Student: The target is an S1 motif domain-containing protein from unclassified Bacteroidota.

Target sequence: MEIEEGSEYFFTVEKIINLAGTEYFVLLAEFDKKYLIPSINYIEYKIKTGDKIKCKVDKINCNGKVFLEPDCPIYSVGDNDVFTLQEKEERITHKTYNECMVIKAVSNKTNRGIVLITEKLQQCLQGEKWLCEIQKIKKGEMYLKPISKV

Starting binder: GVLSADEITQLLIEAYDNGNDKMAIALLYILKFLEEEEEEEEEENGKYVVPFKDKSGKEYRVRVPAKFKGKSQDEIYDLAKSQ

Tutor: The structures and binding outcomes here, however plausible, are all computed rather than measured.

Student: What does Ala5Leu/Gln10Ala do to the binder?

Tutor: It comes out behind in the prediction, with no reliable bound arrangement. Both positions lie in the binder's first helix. Ala5 nestles against target Asn63, Gly64 and Lys65, while Gln10 hydrogen-bonds to the backbone of target Lys34. Leucine may crowd the first site, and alanine cannot make that side-chain bond, but either could be responsible. The starting design remains our template, the best so far.

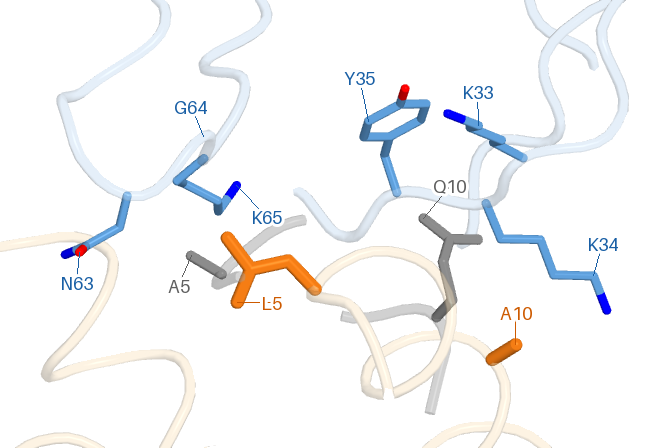
Ala5Leu/Gln10Ala near target Lys33, Lys34 and Asn63 to Lys65, with old side chains gray, new ones orange and target residues blue. Only one of the repeated predictions is pictured each time, with dashes for its possible hydrogen bonds; only those that persist from model to model count as bonds in the text.

Student: And Ile25Val, in the second helix?

Tutor: The prediction puts it level with the template. Either side chain only grazes target Leu19, so losing a methyl group probably matters little.

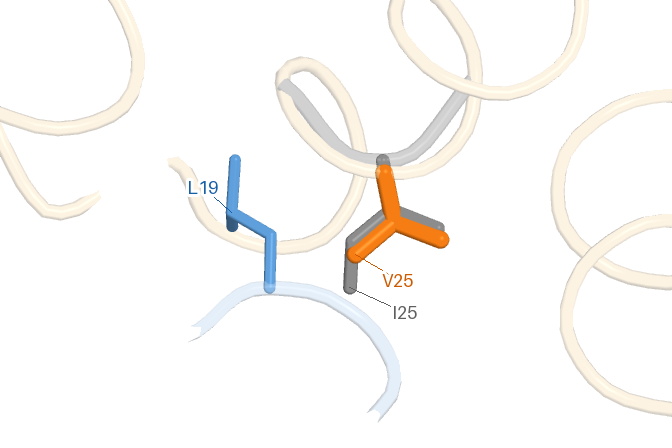
Ile25Val beside target Leu19.

Student: What about Ile13Trp, in the first helix?

Tutor: That comes out far behind, and the model finds no convincing way to dock it. Ile13 sits among target Val26, Lys34, Tyr35 and Leu36, a largely nonpolar patch formed by strands. Tryptophan is nonpolar too, but its broad, rigid ring is probably too big for the space.

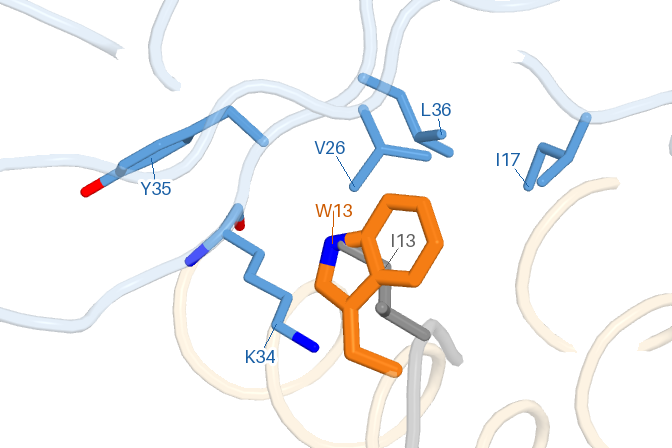
Ile13Trp among target Ile17, Val26, Lys34, Tyr35 and Leu36.

Student: How does Glu37Asp/Glu38Tyr fare, in the loop after the second helix?

Tutor: It comes out ahead in the prediction and becomes the template. The salt bridge to target Lys59 passes from Glu38 to Asp37, at a position that had no lasting contact, and Tyr38 brushes target His94. A few first-helix contacts fade, including Asp6's backbone bond to target Gly64. The shorter acid may suit Lys59 better, though neither substitution is tested alone.

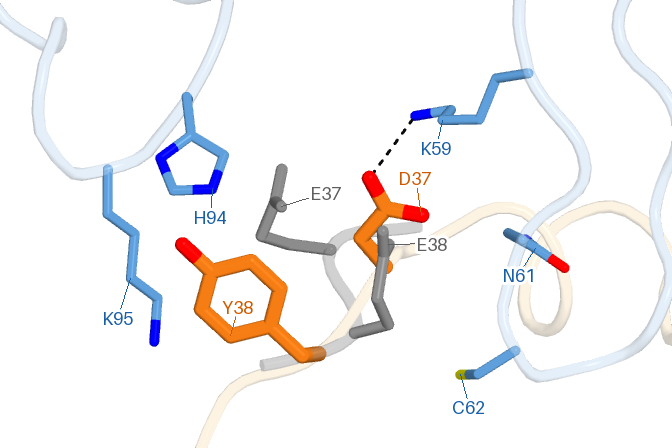
Glu37Asp/Glu38Tyr near target Lys59, Asn61, Cys62, His94 and Lys95.

Student: What happens with Lys47Val, further along that loop?

Tutor: The predicted standing is essentially unchanged. Neither residue engages the target, and although binder Ala5 and Glu36 pick up contacts, the template stays.

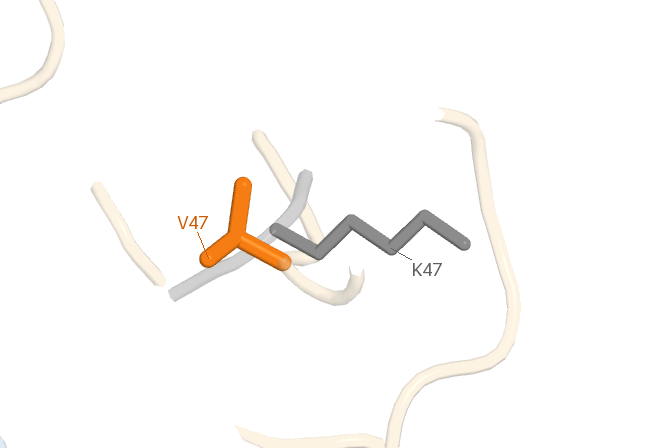
Lys47Val, with no target residue near enough to show.

Student: Suppose we make Ile13Leu/Glu35Gln.

Tutor: The pair comes out behind in the prediction. Leu13 keeps isoleucine's contacts with target Val26, Lys34 and Leu36. At the end of the second helix, Glu35 rests against target Lys65 and Phe67 and bonds through its backbone to target Asn61, whereas Gln35 loses that bond and only skims the others. Removing a negative charge near a lysine may hurt, but leucine's different branching could contribute too.

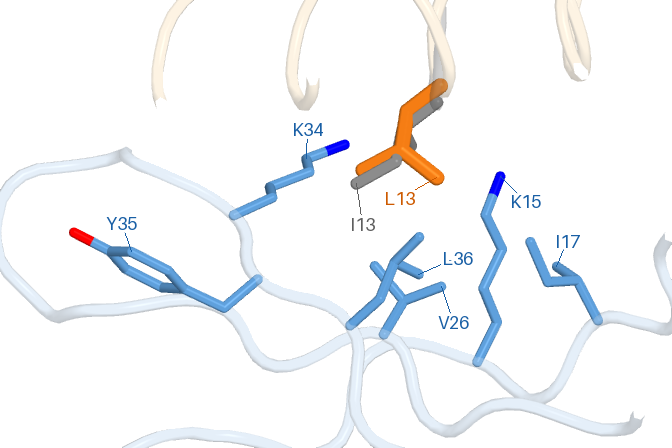
Ile13Leu among target Lys15, Ile17, Val26, Lys34, Tyr35 and Leu36.

Student: What of Ala5Leu/Glu39Phe?

Tutor: In the prediction it falls behind the template. Leu5 touches target Asn63 but gives up alanine's backbone hydrogen bond to it, along with the contact to target Lys65. Loop position 39 makes no sustained contact either way. Bulk at position 5 may hold the backbones apart, although an indirect effect of Phe39 remains possible.

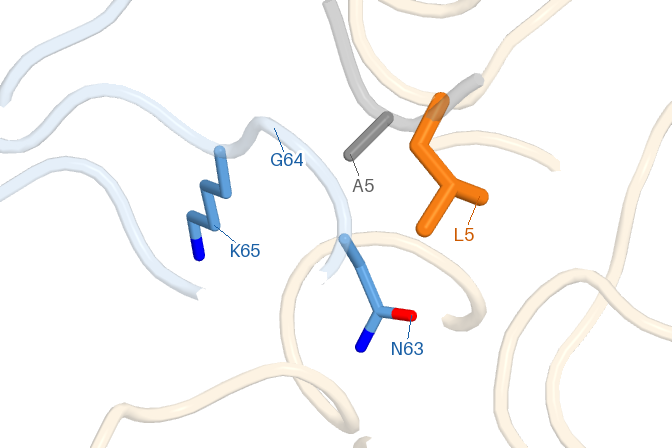
Ala5Leu beside target Asn63, Gly64 and Lys65.

Student: And Ile25Val/Glu42Leu?

Tutor: It comes out about even. Val25 meets target Leu19 as isoleucine does, and in the loop Leu42 settles against target Cys62, which glutamate only brushes. The added nonpolar contact brings no evident predicted gain, so neither substitution is kept.

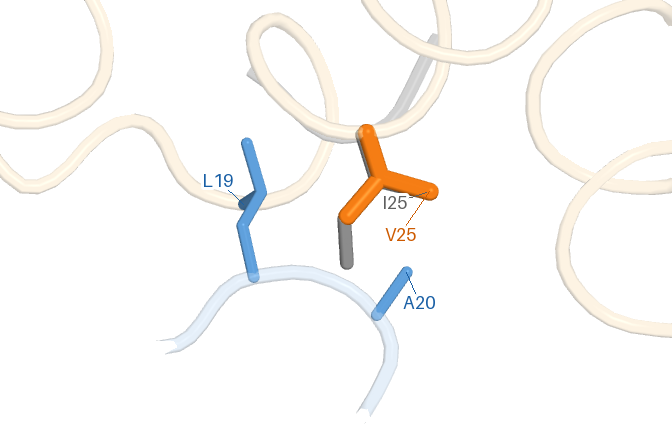
Ile25Val near target Leu19 and Ala20.

Student: How about Gln10Arg/Asp17Glu, both in the first helix?

Tutor: The prediction puts that far behind. Arg10 loses glutamine's hold on target Lys34, including the bond to its backbone. Glu17 behaves like aspartate, forming a salt bridge with target Lys15 while lying near the like-charged target Glu14. Suspicion falls on arginine, which brings positive charge toward target Lys33 and Lys34, but the pair does not isolate it.

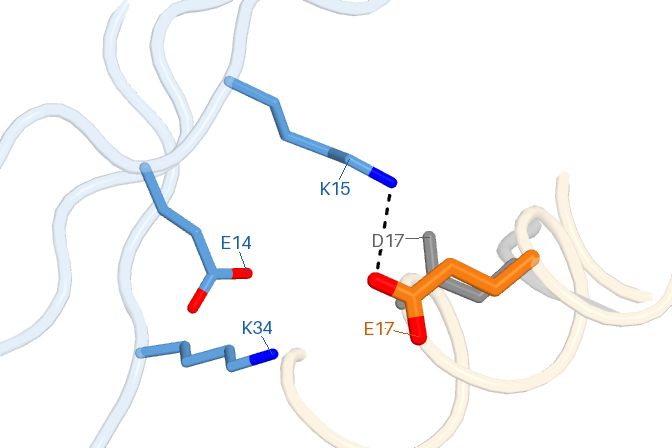
Asp17Glu near target Glu14, Lys15 and Lys34.

Student: What does Leu28Met/Leu34Gln do in the second helix?

Tutor: It draws level in the prediction, so the template stands. Met28, flexible and nonpolar, covers target Leu19 and Tyr24 as leucine does. Gln34 still touches target Asn63 but loses the backbone bonds to target Asn61 and Asn63. Binder Ala24 also leaves target Leu19, and Asp37's salt bridge disappears. The contacts do not explain why these losses cost so little.

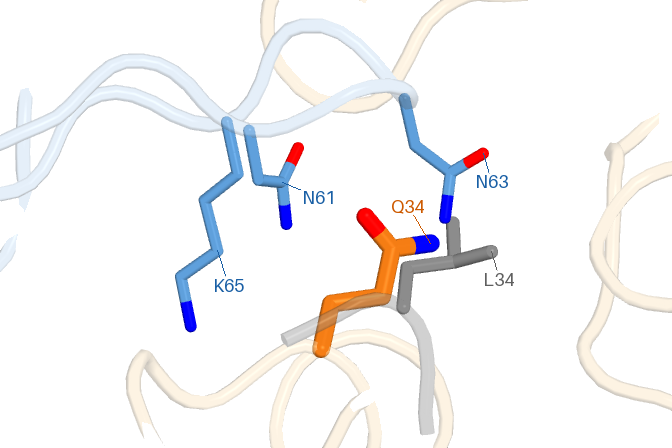
Leu34Gln beside target Asn61, Asn63 and Lys65.

Student: And Tyr16Phe/Glu35Met?

Tutor: This one comes out behind. In the first helix, Tyr16 spans target Ile17 and Leu19, while Phe16, lacking the hydroxyl, retains only Ile17. Met35 lies against target Asn61, Lys65 and Phe67 but loses the backbone bond to Asn61. As with Gln35, the missing charge may matter, though again there is a second substitution.

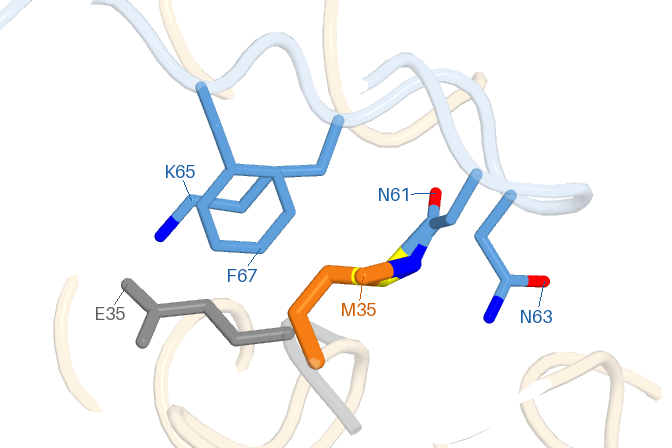
Glu35Met near target Asn61, Asn63, Lys65 and Phe67.

Student: What about Glu41Gly, in the loop?

Tutor: It comes out ahead in the prediction and is carried forward. Neither residue has a persistent target contact, but binder Tyr38 now rests against target Cys62. Glycine may let the loop bend more favorably, or removing a charge may ease repulsion within this very acidic stretch.

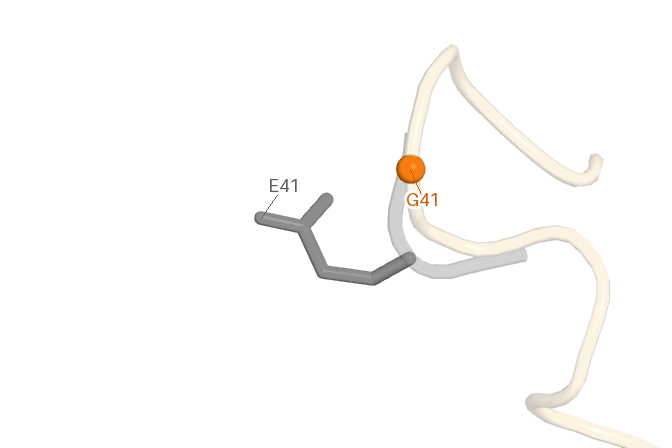
Glu41Gly, with no target residue within drawing distance.

Student: How does Tyr16His compare?

Tutor: It is roughly tied with the template, which stays. Histidine's smaller, polar ring still reaches target Ile17 and Leu19, and binder Asp17 gains a salt bridge to target Lys34 without a clear predicted benefit.

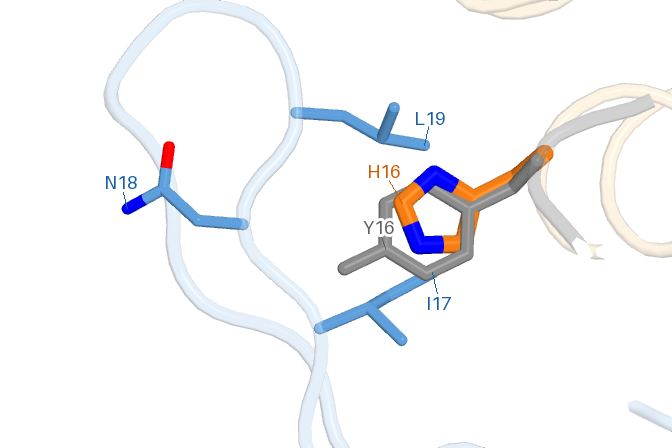
Tyr16His beside target Ile17, Asn18 and Leu19.

Student: And Ser4Asn/Tyr16His together?

Tutor: Together they come out ahead, giving a new template. His16 again preserves tyrosine's contacts. Just before the first helix, Ser4 grazes target Asn63, and Asn4 grazes target Gly64 as well. Since histidine alone is neutral, the gain appears to need Asn4, by itself or in combination. Such light contacts hardly explain why.

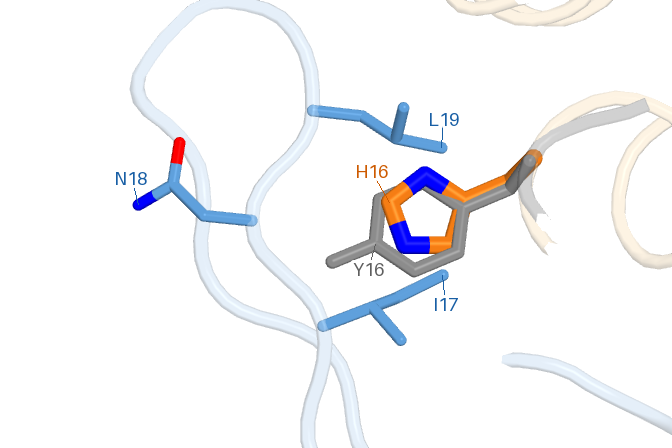
Tyr16His, from the paired substitution, near target Ile17, Asn18 and Leu19.

Student: What happens with Gln10Leu/Leu12Phe?

Tutor: The prediction places it behind the template. In the first helix, Leu12 touches target Leu36, and Phe12 extends to target Ile17 and Leu19 too. Binder Thr9 and Ile25 also gain contacts, while Ala5 loses its packing against target Asn63. Leu10 still touches target Lys34 but cannot bond to its backbone, and it loses target Lys33. The extra nonpolar contact may not repay that lost bond, or the ring may shift the helix.

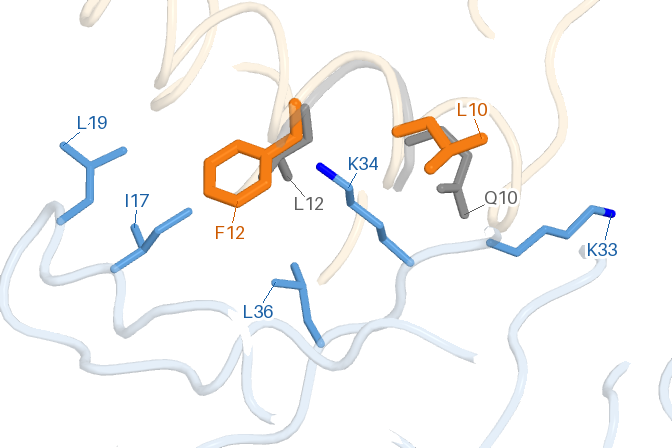
Gln10Leu/Leu12Phe near target Ile17, Leu19, Lys33, Lys34 and Leu36.

Student: And Lys55Leu/Lys58Arg?

Tutor: Predicted binding is about the same, and neither is kept. Binder position 55 is in a loop and position 58 in a strand, both out of regular contact with the target before and after.

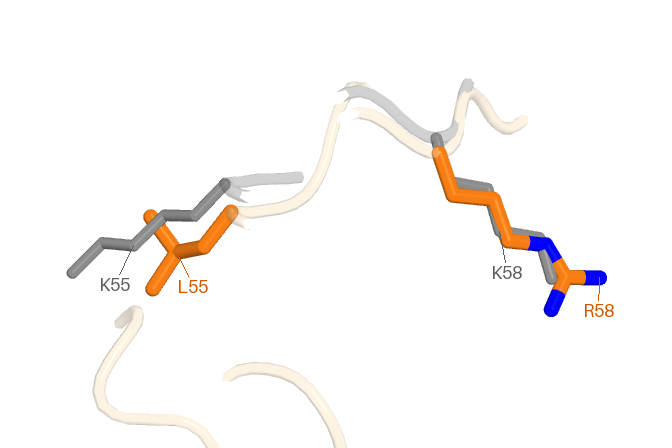
Lys55Leu/Lys58Arg, with no target residue close enough to appear.

Student: What does Ala5Gln/Leu12Ile do?

Tutor: It comes out far behind in the prediction. Gln5 keeps the backbone bond to target Asn63 and adds a hydrogen bond to target Asn61, but loses touch with target Gly64. Meanwhile binder Leu34 loses its backbone bonds to both asparagines and its packing against Asn63, so glutamine may be displacing it. Ile12 only skims target Leu19 and Leu36, where leucine sits firmly on Leu36. Either change could do the damage.

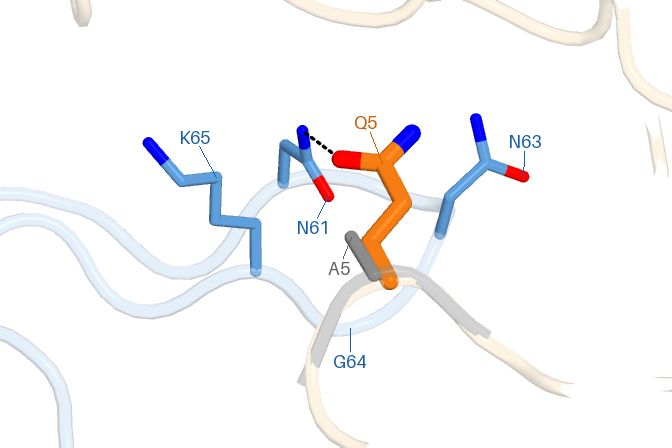
Ala5Gln near target Asn61, Asn63, Gly64 and Lys65.

Student: Which design is best overall?

Tutor: The template carrying Ser4Asn/Tyr16His/Glu37Asp/Glu38Tyr/Glu41Gly. It comes out far ahead of the start in the prediction, with a confidently modelled interface.

Final binder: GVLNADEITQLLIEAHDNGNDKMAIALLYILKFLEEDYEEGEEENGKYVVPFKDKSGKEYRVRVPAKFKGKSQDEIYDLAKSQ

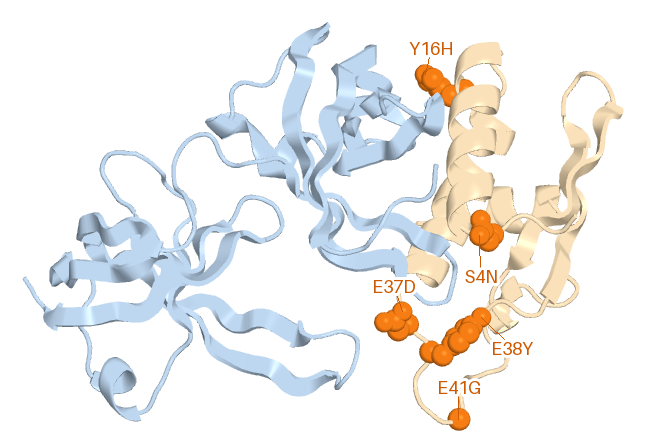
The final complex, with the target pale blue, the binder pale orange and side chains that differ from the start as orange spheres.

Student: So what does this target want from a binder?

Tutor: The predictions favor a first helix fitted closely to the target's strands. That means small Ala5 against target Asn63 to Lys65, Gln10 bonding to the backbone of target Lys34, and medium aliphatic Leu12 and Ile13 around target Leu36. Tyrosine or histidine at binder position 16 covers target Ile17 and Leu19, while Asp6 and Asp17 pair with target Lys33 and Lys15.

In the second helix, they favor nonpolar residues at 25 and 28 near target Leu19, Leu34 with its backbone bonded to target Asn61 and Asn63, and Glu35 by target Lys65 and Phe67. In the loops, they favor Asp37 facing target Lys59, Tyr38 against target Cys62, Gly41, and Asn4 alongside His16.

Avoid tryptophan at 13. Be wary also of enlarging Ala5, replacing Gln10 or Leu12, or neutralizing Glu35, though that evidence comes only from paired substitutions. Extra contacts alone do not reliably improve predicted binding, especially when existing backbone hydrogen bonds are lost along the way.